Tuning a minibinder against a Bacteroidota phage tail protein

The binder covers a surface of the target, a phage tail protein from Bacteroidota, that is built largely from beta strands, with loops and helices also contributing. This surface mixes acidic side chains with aromatic rings and methionines. The binder has 64 residues, forming a short first helix, a long second helix and an acidic tail. All structures and outcomes here are computed predictions, not measurements.

Target sequence: MHLRKTYRIELNGVKIGTTDFEFADTPMGVIHGKINFENLESPYELFKSHCKKHNVVINQDNKEFKFIDTQVIPELKVYLENGTELNGWGGAITGMEKDDFEIQFGGITSELMQKEFKHHYDKYYGTE

Starting binder: QEPNMTFADLAKQLGLTKEEYLKIMNEYHRERRERRFRRLVRRRLGLPPSADDEDDEDDEEEDQ

Co-folded model of the target and the binder:
């Protein structure tokens, strides 16, 4: 049985929350999960401000519902419990207001999927 | 007997840049992100879920 792991998320070197990466698109090398923010008043405003300042493409910004959907944010970093940075091509953000935010992290090789996300790998291939 | 490579492995083999890969993946998941937006809006408005906005499941989704 796979034990649930929790990953630290930092923006510009500051911890903003965690995710468990509970979902995967395993053949595409993508993992995603809900973000649990810590002491953050408005994730929508944080990511919108960051993306505009750093010229990160925003796929959608709906001001009425405070919904934001971004391309990969280079300054968004993910760390394993042991403090090692997760290798990949980066994470992107989608969410509304204060909750219902998701991080999608891509660029995961088969080797890394097997070593770090074995649960996702085995679920997809484990009946072989 | 197909290899268990991810698309990230393949992109590296083909010499795609990180930017090329990310553009492809961003478009690949666009529809899922749009469905999620609509689901979240409906919830904020107190409306019932719409079958049109649910993610498809591989094997046991009821057809309505």
């Amino acid at each position: 049985m796979h034990l649930r792991k929790t990953y630290r998320i930092e923006l510009n070197g500051v911890k903003i929350g965690t995710t468990d990466f509970e979902f995967a698109d395993t053949p595409m090398g993508v993992i995603h999960g809900k973000i649990n923010f810590e002491n953050l008043e408005s994730p929508y405003e944080l990511f919108k401000s960051h993306c505009k300042k750093h010229n990160v493409v925003i796929n959608q910004d709906n001001k009425e519902f405070k919904f934001i959907d971004t391309q990969v944010i280079p300054e968004l970093k993910v760390y394993l419990e042991n403090g090692t940075e997760l290798n990949g091509w980066g994470g992107a953000i989608t969410g509304m207001e204060k909750d219902d935010f998701e991080i999608q992290f891509g660029g995961i090789t088969s080797e890394l999927m097997q070593k770090e996300f074995k649960h996702h790998y085995d679920k997809y291939y484990g009946t072989e | 007997q197909e290899p268990n490579m991810t698309f990230a492995d393949l992109a590296k083999q083909l010499g795609l840049t990180k930017e090329e890969y990310l553009k492809i993946m961003n478009e690949y998941h666009r529809e899922r992100r749009e469905r999620r937006f609509r689901r979240l809006v409906r919830r904020r408005l107190g409306l019932p879920p719409s079958a049109d906005d649910e993610d498809d499941e591989d094997d046991e989704e009821e057809d309505q």

Mutations always refer to the binder. Each mutant is made from, and compared with, the best design so far, initially the starting binder.

1. Q: How does predicted affinity change with Phe7Tyr/Ala8Tyr/Lys12Gly/Arg33Lys? A: It falls, so the starting binder stays. In the first helix, Tyr7 keeps the contacts with target Pro27 and Met28, and Tyr8 extends the packing from target Gly107 to Ile108 and Thr109. Gly12, however, gives up target Trp89, and glycine may also loosen the helix. In the second helix, Lys33 retains the salt bridge to target Asp69 without the packing, and hydrogen bonds to target Asn59 and Gln104 disappear. These losses plausibly outweigh the added contacts.

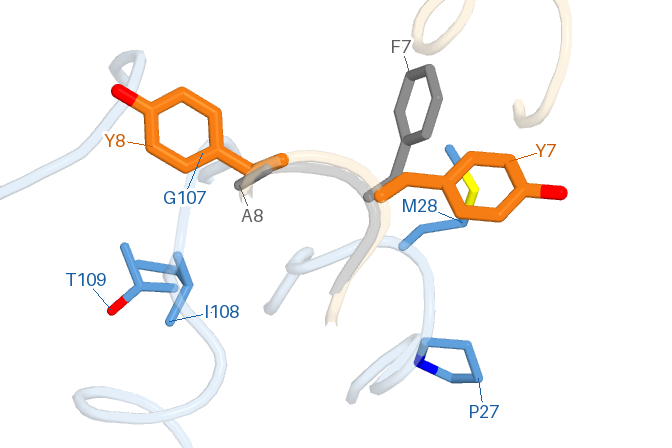
Ala8Tyr and Phe7Tyr beside target Pro27, Met28 and Gly107, with old side chains gray, new ones orange and target residues blue. In every panel, a dashed line is a polar contact in that particular model; the text counts only contacts that most of the models share.

2. Q: Could you tell me whether Lys12Leu/Tyr28Ile/Arg36Asp/Phe37Leu improves predicted affinity? A: No, it drops sharply. The mutant cannot be placed reliably, so only the old contacts offer clues. Binder Tyr28 rests on target Met28, Phe37 lies against target Asn62, Phe67 and Met96, and Arg36 hydrogen-bonds to the target backbone at Thr94 and Asp100. Removing both rings while bringing a carboxylate to an acidic patch is a likely cause.

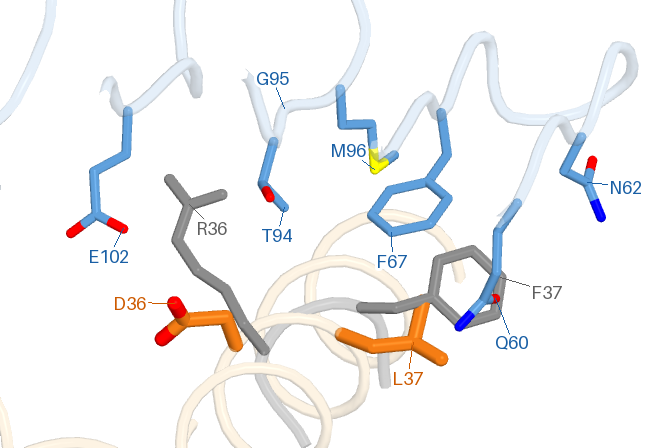
Phe37Leu and Arg36Asp with target Asn62, Phe67, Thr94, Met96 and Glu102.

3. Q: Gain, loss or no change from Asp9Glu/Lys18Arg/Arg33Met/Arg44His? A: Essentially no change in predicted affinity, and the mutant is not kept. Glu9 and Arg18 preserve hydrogen bonds to the target backbone at Ser110 and Trp89. Met33 loses the salt bridge to target Asp69 but lies against it and Thr94. His44 trades the salt bridge to target Glu97 for a hydrogen bond and meets target Phe65. New packing may compensate for the missing charge pairs.

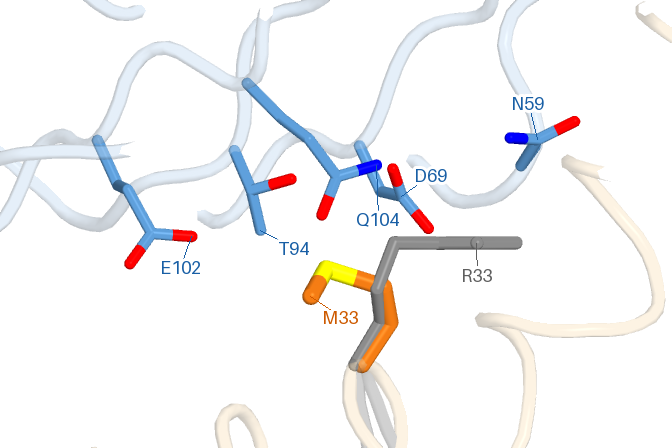
Arg33Met with target Asp69, Thr94 and Glu102.

4. Q: What happens to predicted affinity with Arg36Met/Leu40Val/Val41Leu? A: It falls. Late in the second helix, Val40 still meets target Met96 and Asp100, and Leu41 still meets target Phe65. Met36 rests against target Thr94, Phe101 and Glu102, but cannot donate arginine's hydrogen bonds to the target backbone. That loss is a reasonable suspect, although valine is also a poorer helix former than leucine.

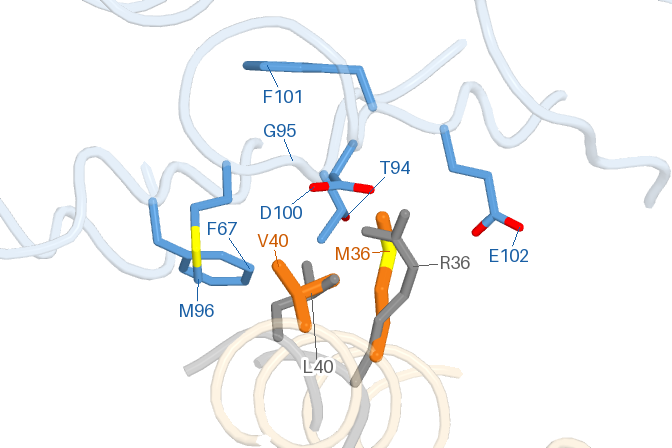
Arg36Met and Leu40Val near target Thr94, Met96, Asp100 and Glu102.

5. Q: Would you say whether Asn4Asp/Tyr28Gln/Phe37Trp/Leu45Phe improves predicted affinity? A: No, it drops steeply, and no dependable binding arrangement emerges. Before mutation, Asn4 contacts target Tyr121 and Tyr125, Tyr28 covers target Met28, and Phe37 and Leu45 meet target Phe67 and Phe65, respectively. Glutamine may cover methionine poorly and bulkier residues may crowd the phenylalanines, but these effects cannot be separated.

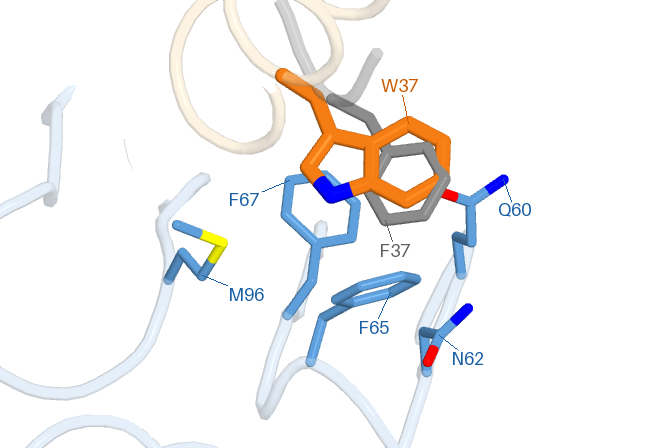
Phe37Trp among target Asn62, Phe65, Phe67 and Met96.

6. Q: Gain, loss or no change from Asn4Ser/Met5Trp/Lys18Thr/Arg32Asn? A: A predicted loss. Near the N-terminus, Ser4 and Trp5 make new hydrogen bonds, but position 4 no longer packs against target Tyr121 and Tyr125. Thr18 touches target Trp89 without bonding to its backbone. Asn32 forfeits both the salt bridge to target Glu102 and the hydrogen bond to target Gln104. The shorter side chains probably lack the necessary reach.

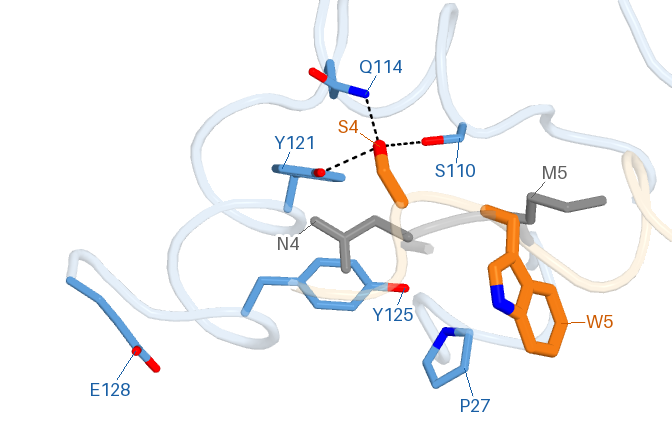
Asn4Ser and Met5Trp with target Ser110, Gln114, Tyr121 and Tyr125.

7. Q: How does predicted affinity respond to Asn4His/Lys12Arg/Glu19Asp? A: It holds about steady, so the starting binder remains the best design so far. Like asparagine, His4 engages target Ser110, Tyr121 and Tyr125. Arg12 lies against target Trp89 as lysine does, and position 19 has no lasting target contact in either form. Similar contacts fit a similar result.

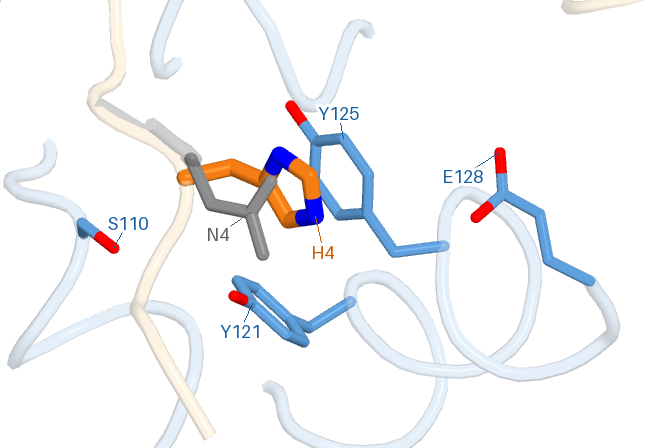
Asn4His beside target Ser110, Tyr121 and Tyr125.

8. Q: Can you tell me whether Asn4His/Leu22Asn/Asp59Glu/Glu62Ala improves predicted affinity? A: Yes, it improves, and all four mutations are carried forward. In the second helix, Asn22 keeps leucine's contact with target Val72, and its amide allows a new hydrogen bond to the backbone of target Trp89. Neighbouring binder Tyr21 gains a bond to the backbone of target Gly29. His4 stays against the target tyrosines, while in the tail Glu59 has no stable partner and Ala62 only grazes target Phe23. The added backbone bonds are a plausible explanation, though no mutation is tested alone.

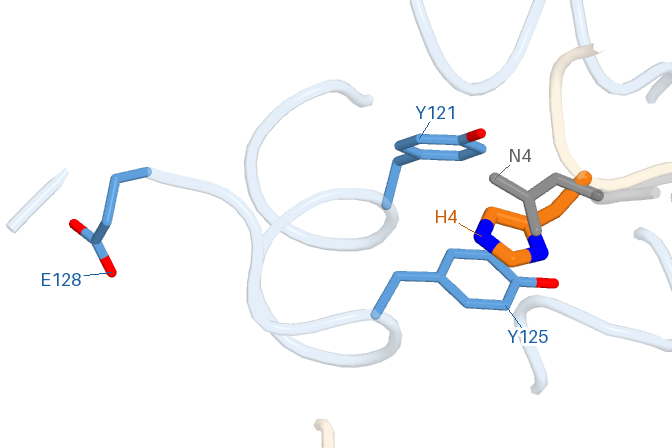
Asn4His with target Tyr121, Tyr125 and Glu128.

9. Q: Gain, loss or no change from Leu40Val/Arg44Tyr/Glu60Gln/Gln64Tyr? A: A loss in predicted affinity relative to mutant 8. Val40 keeps leucine's partners, but Tyr44 retains only target Met96, losing all contact with target Glu97, including the salt bridge. Even the histidine in mutant 3 bonds to that glutamate, so a polar partner may matter here. A new hydrogen bond from Tyr64 to target Arg4 apparently does not compensate.

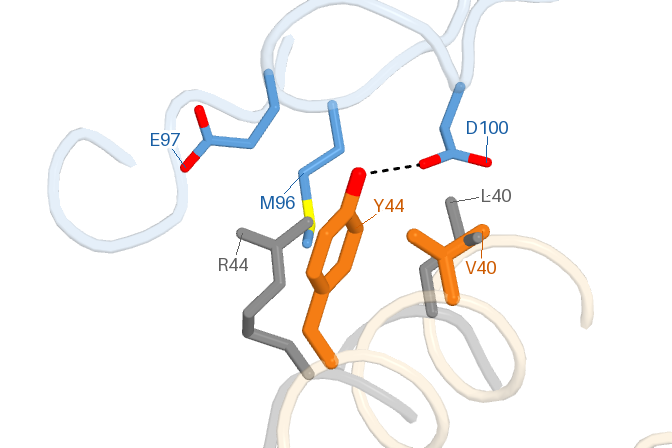
Arg44Tyr and Leu40Val beside target Met96, Glu97 and Asp100.

10. Q: What change in predicted affinity follows Asn22Tyr/His29Asn/Glu61Trp? A: It falls. Tyr22 preserves the bond to the backbone of target Trp89, and Trp61 finds a broad patch that includes target Arg4, Glu22 and His119. In mid-helix, however, His29 bonds to target Asp25 and packs against target Val30 and Gln104, whereas Asn29 merely brushes the last of these. Binder Tyr21 also loses bonds to the target backbone. Central contacts seem to matter more than new ones in the tail.

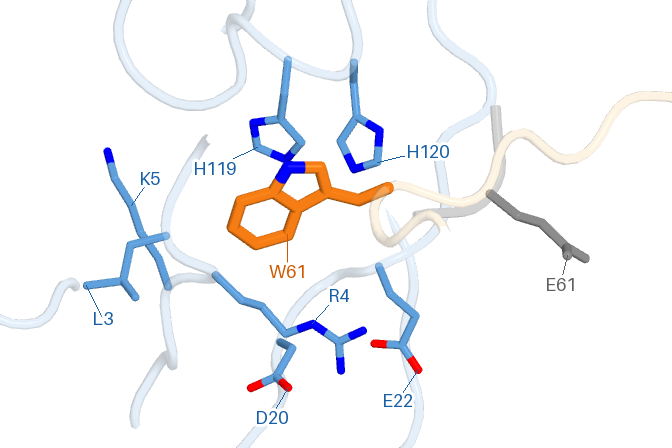
Glu61Trp with target Leu3, Arg4, Lys5, Glu22 and His119, the old binder overlaid on the new pose.

11. Q: Could you say whether Thr6Leu/Asp9Asn/Tyr28Asn/Phe37Val improves predicted affinity? A: No, it drops greatly, leaving no trustworthy model of the complex. In mutant 8, Thr6 and Asp9 bond to the target backbone at Ile108 and Ser110, and leucine has no hydroxyl to take over threonine's role. The rings at binder positions 28 and 37 also vanish, so several footholds probably weaken together.

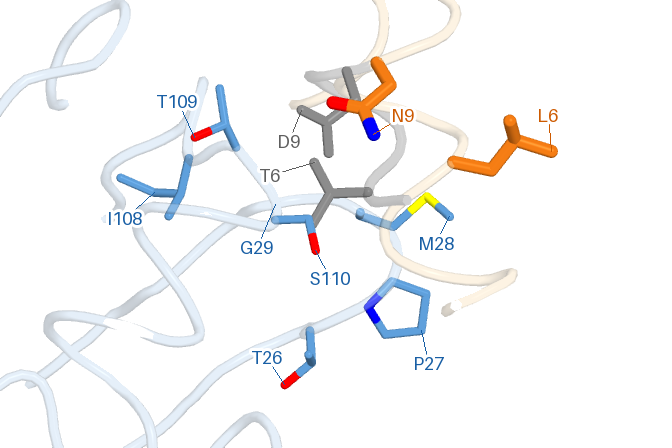
Thr6Leu and Asp9Asn near target Gly29, Ile108, Thr109 and Ser110, the mutant overlaid on the earlier design's pose.

12. Q: Gain, loss or no change from Asp9Arg/Tyr28Ile/Glu61Phe? A: A large predicted loss. Arg9 loses aspartate's contacts with target Thr109 and Ser110, perhaps because the backbone there needs a hydrogen-bond acceptor. Ile28 scarcely reaches target Met28, and binder Lys12 leaves target Trp89. Phe61 adds contact with target Glu22, but extra tail packing again fails to rescue the mutant.

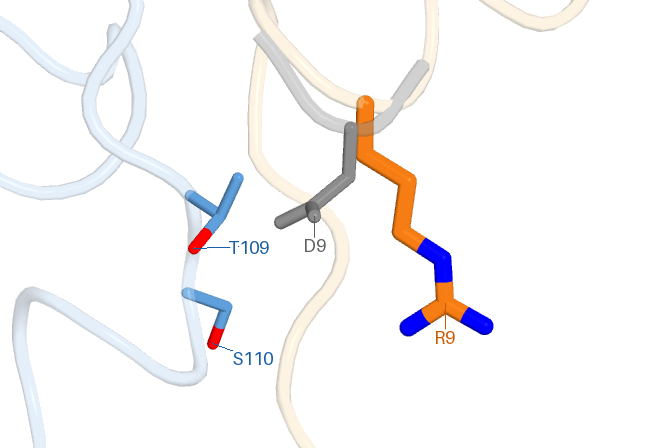
Asp9Arg beside target Thr109 and Ser110.

13. Q: How does Asn26Leu/Tyr28Val/Phe37Val affect predicted affinity? A: It falls. Leu26 packs against target Gln71 and Ala92 but cannot make asparagine's hydrogen bonds to target Asn59 and Gln71. Val28 still touches target Met28, while Val37 keeps target Phe67 and loses target Asn62 and Phe65. Missing polar bonds and thinner coverage of the aromatic patch could both contribute.

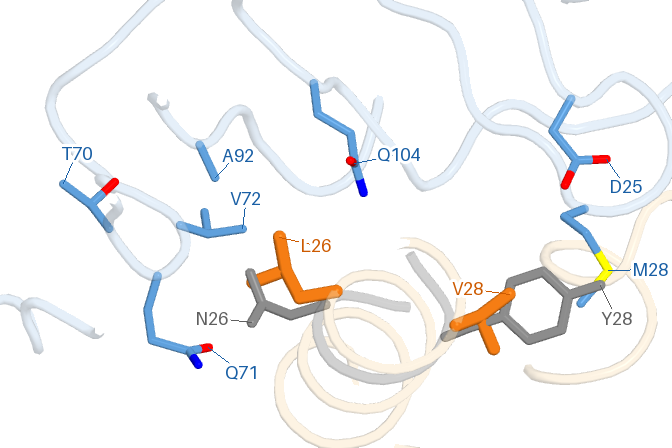
Asn26Leu and Tyr28Val with target Met28, Gln71 and Ala92.

14. Q: Would you tell me whether Phe7His/Ala8Gln/Asp9Glu improves predicted affinity? A: No, it drops. His7 still meets target Pro27 and Met28, and Gln8 reaches target Trp89. Glu9, though, comes away from the target, and binder Tyr21 loses target Gly29 and Gly106. Because Glu9 keeps its contacts in mutant 3, the combination may be shifting the first helix, and glutamate alone cannot be blamed.

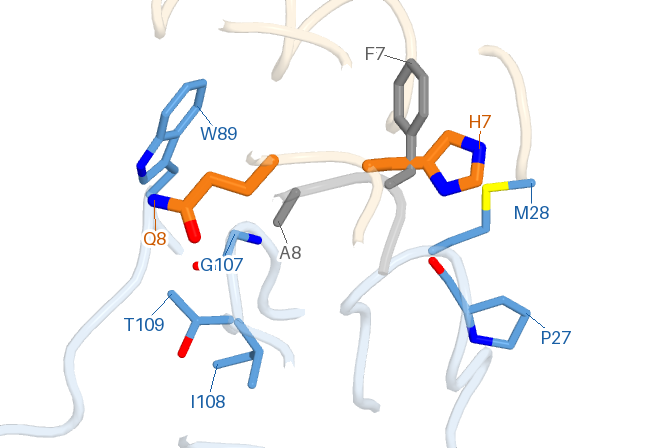
Ala8Gln and Phe7His near target Pro27, Met28, Trp89 and Gly107.

15. Q: Gain, loss or no change from Lys12Arg/Met25Ala/Arg44Lys? A: A predicted gain, and this becomes the best design so far. Arg12 stays against target Trp89 and adds a hydrogen bond to the backbone of target Gly107. Lys44 keeps the salt bridge to target Glu97 and adds packing with target Phe65. Ala25 largely gives up methionine's contacts with target Met28 and Val30, at a cost that seems tolerable. Arg12 makes no such bond in mutant 7, so any benefit from it probably depends on its surroundings.

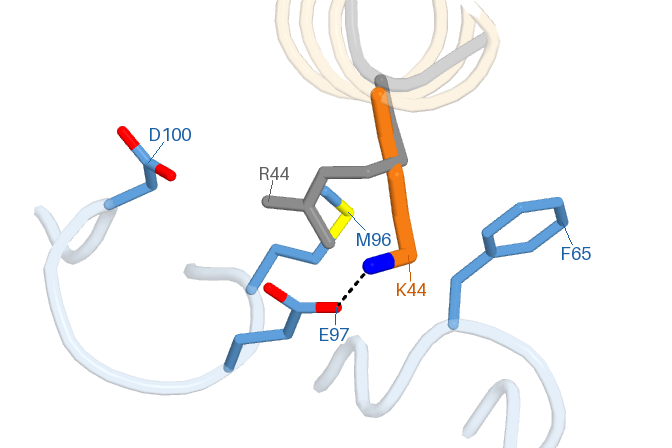
Arg44Lys with target Phe65, Met96 and Glu97.

16. Q: What does Lys23Ala/Asn26Asp/Lys44Arg/Glu57Ala do to predicted affinity? A: It stays about level, and mutant 15 is retained. Binder positions 23 and 57 have little or no contact to lose. Asp26 preserves the bonds to target Asn59 and Gln71, though its charge sits near target Asp69. Arg44 keeps the salt bridge to target Glu97 with less packing. New contacts from binder Arg36 and Leu45 may offset these drawbacks.

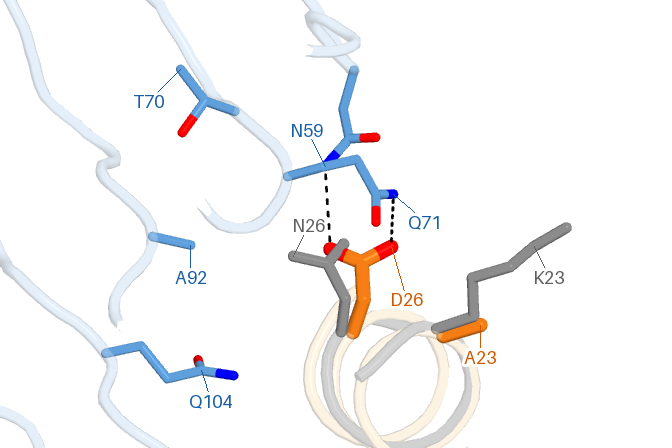
Asn26Asp and Lys23Ala near target Asn59, Thr70 and Gln71.

17. Q: Can you say whether Met5Ser/Ala11Arg/Arg33Glu/Gln64Ser improves predicted affinity? A: No, it drops sharply, and the binder's placement becomes uncertain. Arg33 pairs with target Asp69, so glutamate would probably be repelled there, unlike the neutral methionine of mutant 3. Ala11 sits against target Trp89, where arginine may not fit. Either change could contribute.

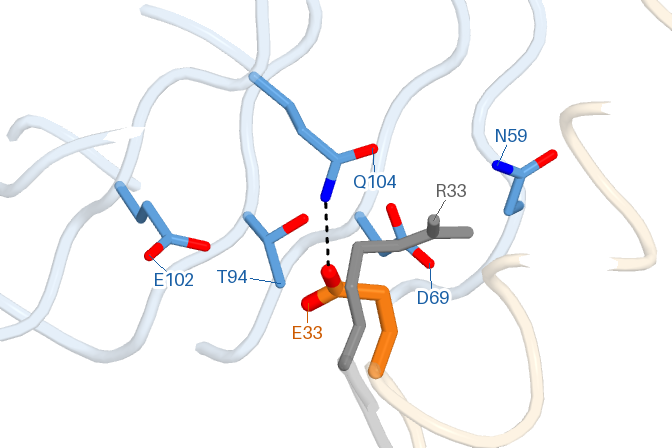
Arg33Glu with target Asp69, Thr94 and Glu102.

The best design overall is mutant 15, whose predicted binding is far better than that of the starting binder. It carries Asn4His/Lys12Arg/Leu22Asn/Met25Ala/Arg44Lys/Asp59Glu/Glu62Ala.

Final binder: QEPHMTFADLARQLGLTKEEYNKIANEYHRERRERRFRRLVRRKLGLPPSADDEDDEDEEEADQ

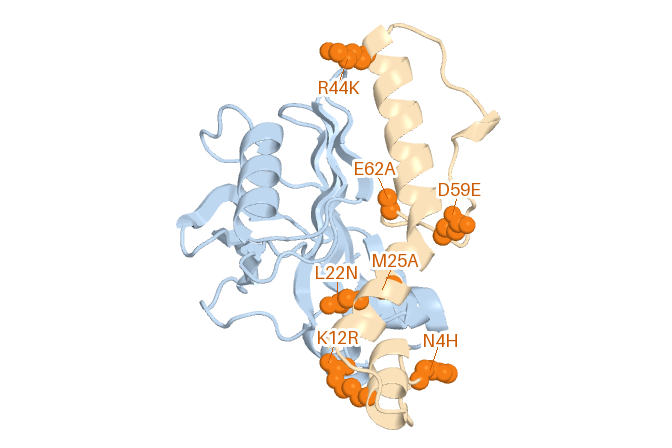
The final complex, with the target pale blue, the binder pale orange and side chains that differ from the start as orange spheres.

What does this target want from a binder? Since the mutations come in groups, each preference is an inference. Around the first helix and the start of the second, the predictions favor side chains that hydrogen-bond to the target backbone: binder Thr6, Asp9, Arg12, Tyr21 and Asn22. Further along, they favor a polar residue at 26 for target Asn59 and Gln71, and His29 for target Asp25. They also favor Tyr28 over target Met28 and Phe37 against target Phe65 and Phe67, as every mutant replacing either ring fares worse.

The target's acidic Glu102, Asp69, Asp100 and Glu97 pair with binder Arg32, Arg33, Arg43 and Lys44, respectively, while binder Arg36 bonds to the target backbone. Methionine at 33 and arginine or histidine at 44 appear tolerable. The predictions disfavor mutants with acids at 33 or 36, arginine at 9, or shorter side chains at 29, 32 or 40, and extra tail contacts do not make up for losses along the helices.